Side-chain changes in a minibinder against VirB7

The target is VirB7, a putative lipoprotein of a bacterial type IV secretion system.

Target sequence: MKKYILALLILVVVSACSNNSWRTASRESAGIAPRPDIDKSAVIEVYAADAYSWRGWFAVHTWIALKTENAAEYTVYEVVGWRVRSGLPALREYKTPTPDRFWYGAEPQKVLSIQGDKAARLIPQITSAISRYPWANEYTIFPGPNSNTFPAWIGLQVPELELKMPFNAIGSGYAD

The starting binder, 72 residues long: MKMRRILVFDIETPKGDKYFVDFYKISENKFRVGVRDEDGRPFPFITTKENMEKYIEMIRKNLKVHKEIDLQ

Here is the predicted structure of the unmutated complex.
Amino acid sequence: MKKYILALLILVVVSACSNNSWRTASRESAGIAPRPDIDKSAVIEVYAADAYSWRGWFAVHTWIALKTENAAEYTVYEVVGWRVRSGLPALREYKTPTPDRFWYGAEPQKVLSIQGDKAARLIPQITSAISRYPWANEYTIFPGPNSNTFPAWIGLQVPELELKMPFNAIGSGYAD
Amino acid sequence: MKMRRILVFDIETPKGDKYFVDFYKISENKFRVGVRDEDGRPFPFITTKENMEKYIEMIRKNLKVHKEIDLQ
């Protein structure tokens, strides 16, 4: 474990005993997602954020966020390795108004952004593809399937997305 | 599969952390990247020719390169 992780947890003092304010703040919105309370359109977004620690020079973590027309929240879909060790599917889904949260302190960037009628039409195709994702219960950092395999595979199932994974989305090629 | 080492870097991040990076050609569009820290901990992965070139550009542009050996 890198020493700075422990020191950072200690230095950022907040209310909760097991919580640390930088970890809470690091999951706050970057302000780049269309706000559901303002923008009623359907939205598809794919985000990337640098991987934790020094791996961030070479790798990103990616995830998909979907908002149907008039929805109050996004549904985020992502693959997360620690869940498998707990006996849970690697693929998880959760609702949030702020899908553009920092990832362990790394600011997310948009890889793909589609809104309006095109998004409304494509969202059912994406959710259908998600239900068929072959590796929902598997995770291997190298060679995959990993967190980046998932959006890459969805992009192959729904070619109209024209999703182009970042060059450093390691594991994307496992989807081919 | 045979693979051939084609490029080696000794690099340093802005924070002063040092890494050894090497690139291997497996086939025309399949390359292996090996990243190792000072403790020898590996971070290997597979990439394409186009993406390998982006890694090389990122290293040269953003990191301090102490050694670069072209083996091609």

The site on the target includes W54, R55, W57 and F58 in helical structure, A59 in a strand, and the loop residues F142, P143, F167, N168 and I170. The binder faces it with four strands, a helix and adjoining loops. All structures and effects on binding here are computed predictions, not measurements. Each candidate is made from the incumbent, the best design so far, and compared with it. Changes always refer to binder residues.

1. What does Y55W do in the binder's helix? The tyrosine lies against target F58, F167 and N168 and hydrogen bonds to the F58 backbone. The change is predicted to diminish binding. Tryptophan keeps those neighbours and reaches target I170, but the hydrogen bond disappears, suggesting that extra ring surface cannot make up for it.

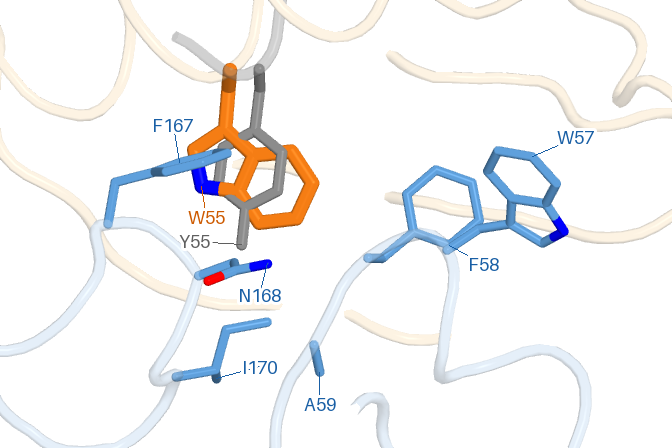
Y55W is shown with the old side chain in gray, the new one in orange, and target residues including F58, F167 and I170 in blue. The close-ups each come from a single predicted structure, whose polar contacts are dashed; the description keeps to bonds found in a majority of the models.

2. How does F43Y fare on strand 4? The phenylalanine sits among target W54, R55, F58, A59 and I170. This candidate is predicted to diminish binding sharply. It has no reliable modelled position on the target, but a plausible cause is the cost of burying a hydroxyl in largely nonpolar surroundings.

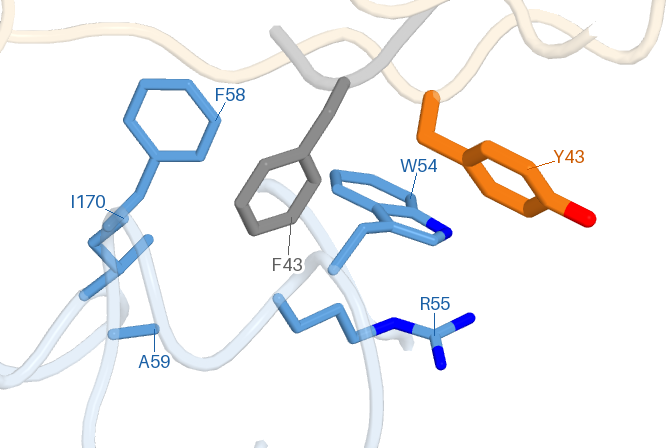
F43Y is shown among target W54, R55, F58, A59 and I170.

3. What comes of P44A+N51W? P44 on strand 4 touches target F142, and N51 in the helix touches target F167. Predicted binding is greatly diminished. The binder's placement becomes uncertain, and either the loss of proline's rigidity or the bulk of tryptophan could be responsible.

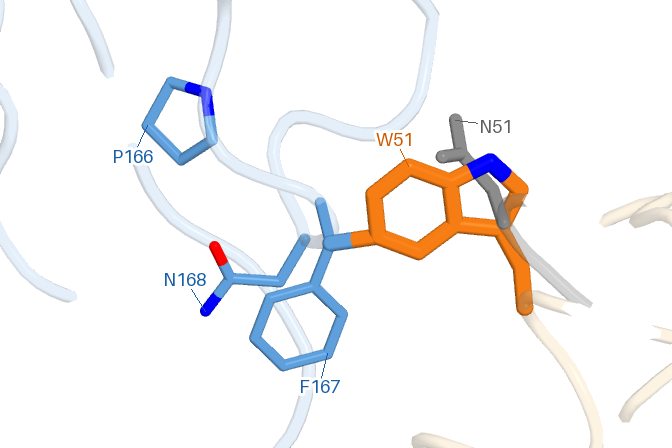
N51W appears beside target P166, F167 and N168.

4. What is the effect of P42Y+K49E? Neither P42 on strand 4 nor K49 in the helix touches the target consistently. Predicted binding is essentially unchanged, and the incumbent stays. The tyrosine only grazes target W54 and the glutamate finds no lasting partner, so both side chains probably contribute little.

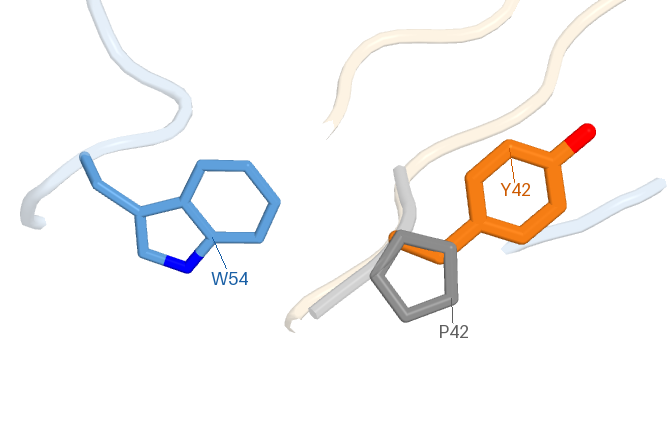
P42Y is drawn with target W54.

5. How does the helix respond to M58R? The methionine rests against target W57 and F58. Arginine here is predicted to diminish binding. It merely brushes target G56, W57, F167 and N168, and its charged tip probably suits the two aromatic rings less well than a flexible, nonpolar methionine does.

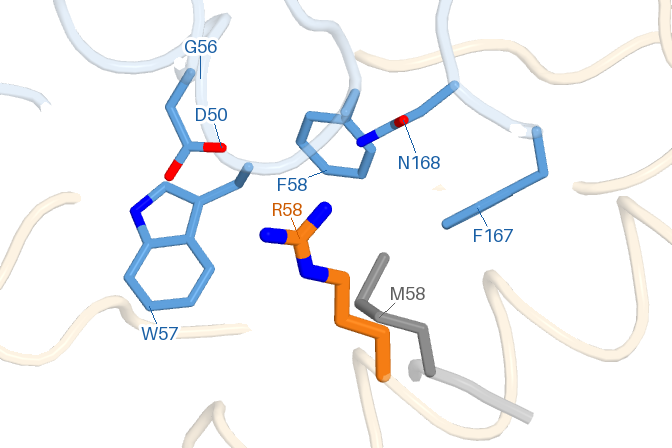
M58R is shown with target residues including W57, F58 and F167.

6. What happens with V21F on strand 2? The valine contacts target F58. The prediction is for diminished binding. No dependable arrangement of the complex emerges, though a phenyl ring may simply be too large for the space that valine fills.

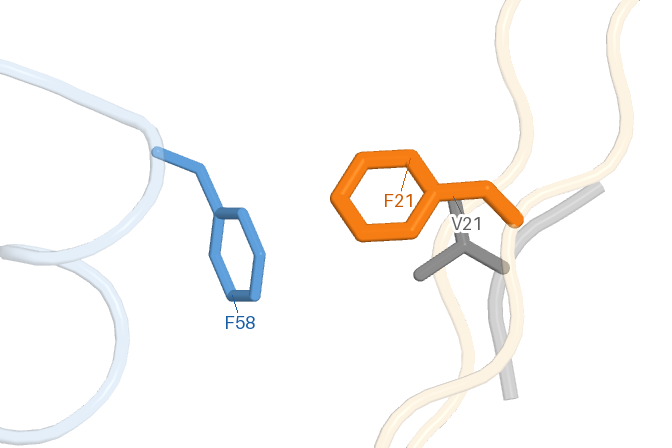
V21F appears next to target F58.

7. Where does Y19F+F45R lead? Y19 on strand 2 meets target W54, while F45 on strand 4 meets target F58, F142 and I170. Together the changes are predicted to diminish binding severely. The new contacts cannot be read with confidence. A charge among hydrophobic residues is a likely cause, but the lost tyrosine hydroxyl is not tested separately.

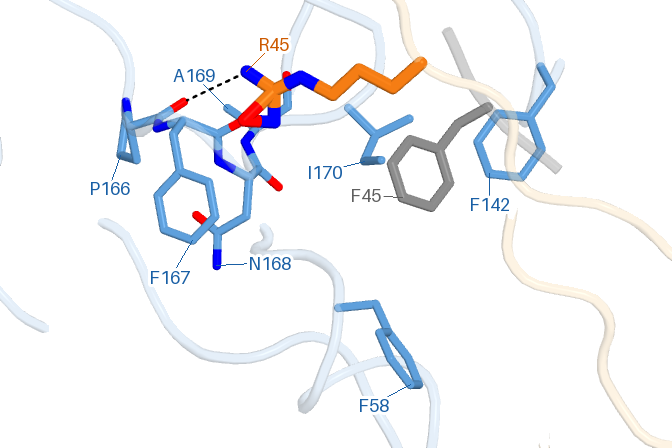
F45R is shown with target residues including F58, F142 and I170.

8. What does P14I do in a binder loop? The proline leans on target W57. Binding is predicted to diminish, and the model cannot place the binder securely. Isoleucine is also nonpolar, so what matters may be the way proline's ring constrains the loop.

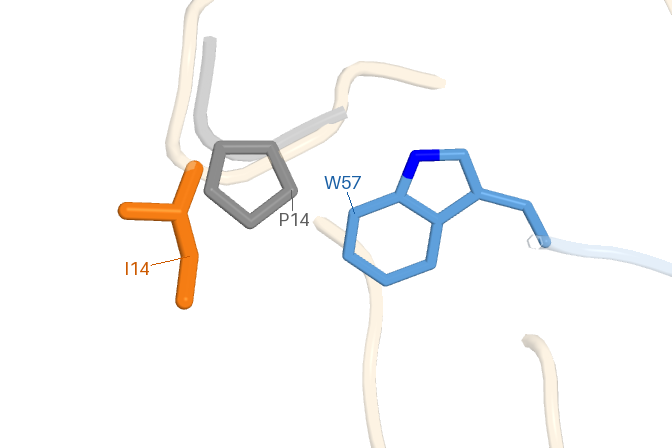
P14I is drawn beside target W57.

9. How does F45M compare with the incumbent? The ring being replaced touches target F58, F142 and I170. Methionine is predicted to diminish binding. The docking is uncertain, but the result hints that this position benefits from a flat, rigid shape as well as nonpolar character.

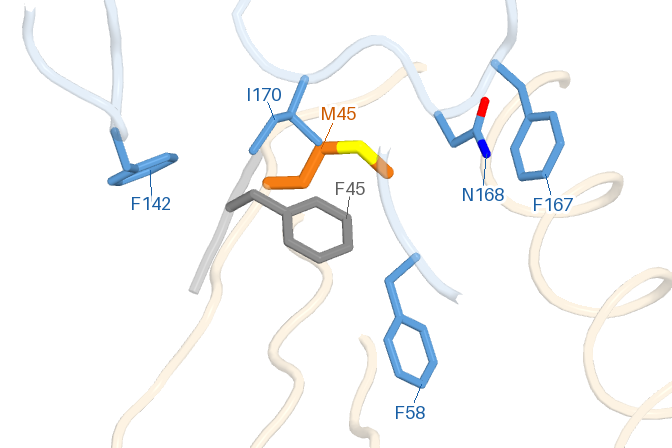
F45M appears with target F58, F142, F167, N168 and I170.

10. What follows from M58Q+L63Y? M58 in the helix contacts target W57 and F58, and L63 in the following loop also contacts W57. The pair is predicted to diminish binding by a wide margin and leaves no trustworthy model of the complex. Both changes add polarity near target W57, which may be unfavorable, although their effects cannot be separated.

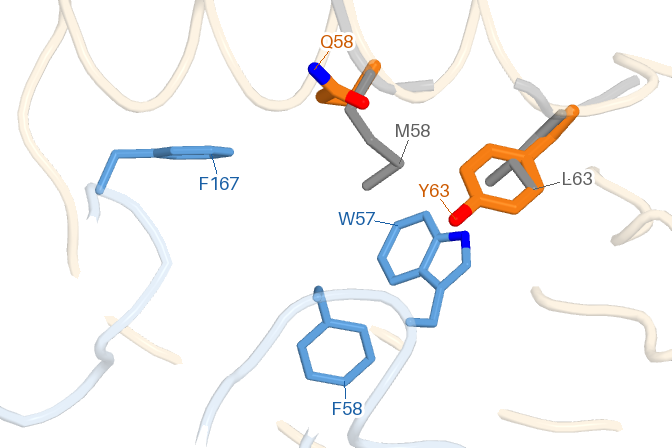
M58Q+L63Y is shown with target W57, F58 and F167.

11. What comes of R32F+F43L? R32 on strand 3 only skims target F142, while F43 lies among target W54, R55, F58, A59 and I170. This candidate is predicted to boost binding greatly and becomes the incumbent. F32 settles against target F142, and L43 keeps all the old partners except A59. Binder P42 gains a backbone hydrogen bond to target R55, and binder I11 and Y19 reach target F58, while binder F45 loses target F58 and F142. The new aromatic pairing may help, and the smaller leucine may let the binder seat differently, but neither change can take sole credit.

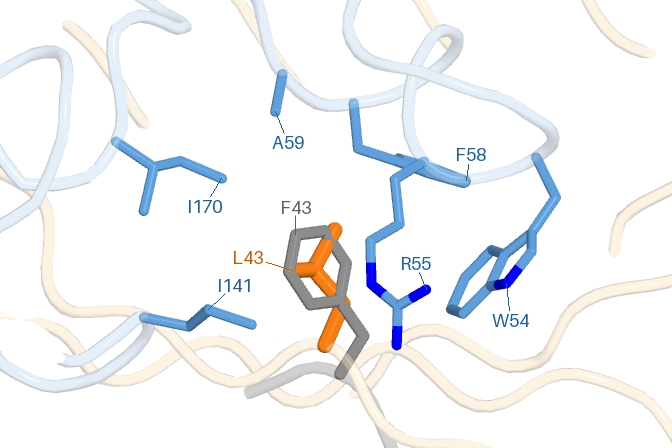
F43L is shown among target residues including W54, R55, F58 and I170.

12. How does P42M+K54Y fare? P42 now hydrogen bonds through its backbone to target R55, and K54 in the helix touches target F167. The combination is predicted to diminish binding. The tyrosine still meets F167, but M42 makes only glancing contact with target W54 and R55, and the hydrogen bond is gone. Proline may hold the backbone in position for that bond, though the tyrosine could share the blame.

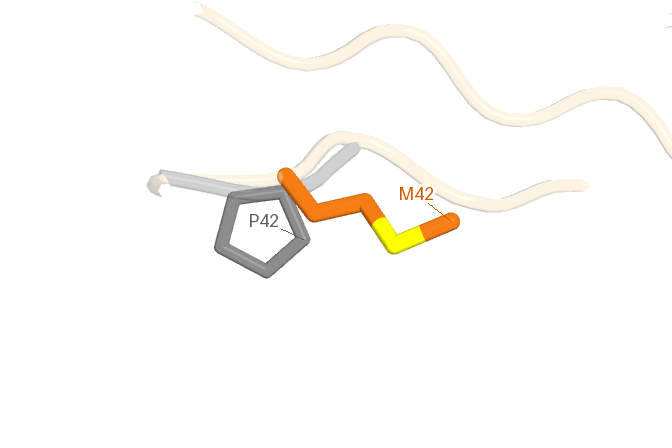
P42M is shown with the old binder laid onto the new pose and no target residue close enough to draw.

13. What does I46F do on strand 4? The isoleucine contacts target F142. The change is predicted to boost binding and is carried forward. Phenylalanine keeps that contact and extends to target P143, probably because a broad ring can cover both the aromatic side chain and the proline beside it.

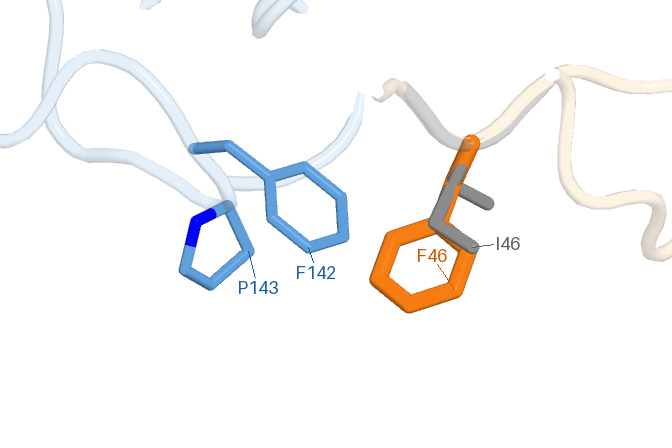
I46F appears with target F142 and P143, the old binder superimposed on the new pose.

14. What is the effect of F45Y+K54F? In the incumbent, F45 touches target I170, while K54 lies against target F167 and near the like charge of target K164. Predicted binding is sharply diminished, with no convincing placement of the binder. Any relief of charge repulsion seems to be outweighed, perhaps by a buried hydroxyl at position 45 or an awkward ring at position 54.

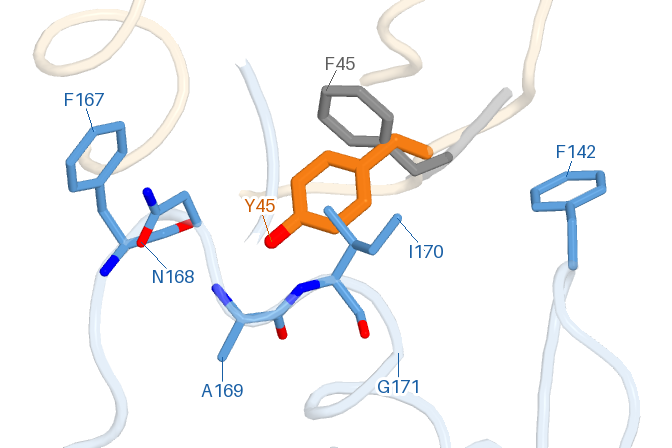
F45Y is laid onto the earlier design's pose, with target residues including F142, F167 and I170.

15. What happens with Y55T? The tyrosine still hydrogen bonds to the backbone of target F58 and contacts F58, F167 and N168. Threonine is predicted to diminish binding greatly. It retains only a faint touch on target F167, its hydroxyl apparently on too short a side chain to reach the backbone. Tryptophan loses the bond and threonine loses most of the packing too, which suggests that tyrosine supplies two useful things.

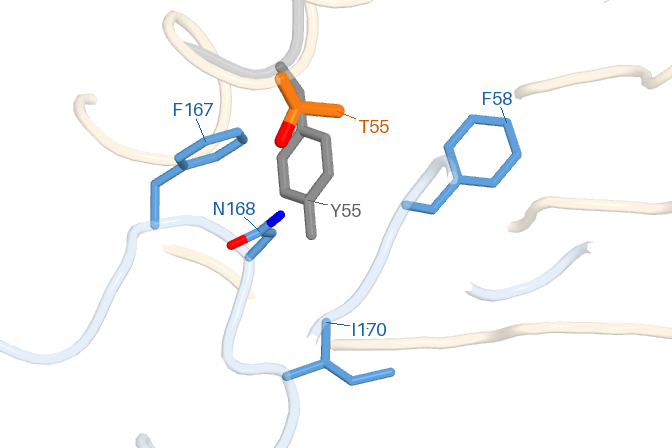
Y55T is drawn with target F58, F167, N168 and I170.

16. How does the helix respond to N62R? The asparagine has no consistent partner on the target. This change is predicted to diminish binding. Yet arginine forms a salt bridge with target D50, hydrogen bonds to the backbone of target G56 and W57, and lies along W57. Those contacts do not explain the result, but losses elsewhere might: binder V21 and L43 leave target F58, and binder F46 leaves target P143.

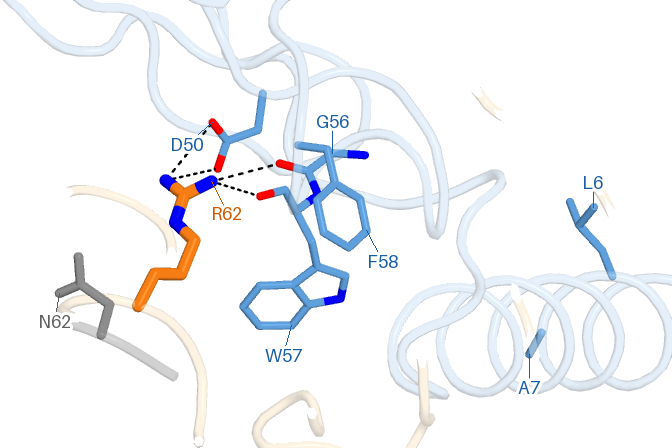
N62R is shown with target residues including D50, G56, W57 and F58.

17. Where does Y19L lead on strand 2? The tyrosine contacts target W54 and F58. Leucine is predicted to boost binding, making this candidate the incumbent. It keeps both partners, while binder D17 and D37 now meet target W54, with D37 adding a hydrogen bond. Binder I11 and R41 lose their contacts with target F58 and W54, respectively. The smaller side chain may let its neighbours close in around the tryptophan.

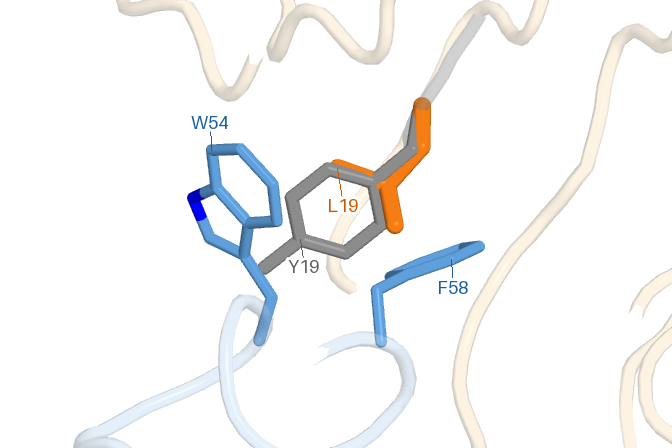
Y19L appears with target W54 and F58, the old binder superimposed on the new pose.

The best design overall carries Y19L+R32F+F43L+I46F. Together these changes are predicted to boost binding greatly over the start, and the interface is modelled with confidence.

Final sequence: MKMRRILVFDIETPKGDKLFVDFYKISENKFFVGVRDEDGRPLPFFTTKENMEKYIEMIRKNLKVHKEIDLQ

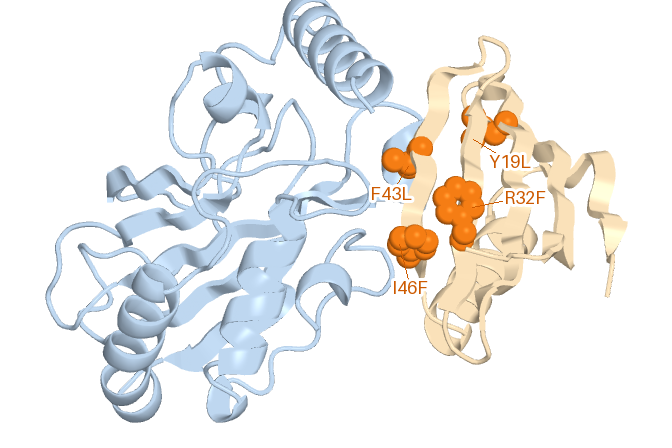
The whole final complex is shown with the target in pale blue, the binder in pale orange, and side chains that differ from the start as orange spheres.

The predictions favor a mostly nonpolar binder face, sized closely to the target's aromatic residues. Around target W54, R55 and F58, they favor compact aliphatic side chains: leucine at binder position 19, valine at 21, and leucine at 43, the last tested only together with F32. At target F142 and P143, they favor rings, with binder F46 covering both and F32 joining it at F142. Binder F45 is best kept against target I170, as are binder P14, M58 and L63 around target W57.

The favored polar contacts sit within this packing. Binder Y55 supplies both a ring and a hydrogen bond to the backbone of target F58, binder D37 bonds to target W54, and the backbone of binder P42 bonds to target R55. The predictions argue against adding charge or hydroxyl groups at the nonpolar positions, putting a large ring at 21, replacing Y55 or the prolines that touch the target, and gaining a salt bridge at the edge at the expense of packing across the site.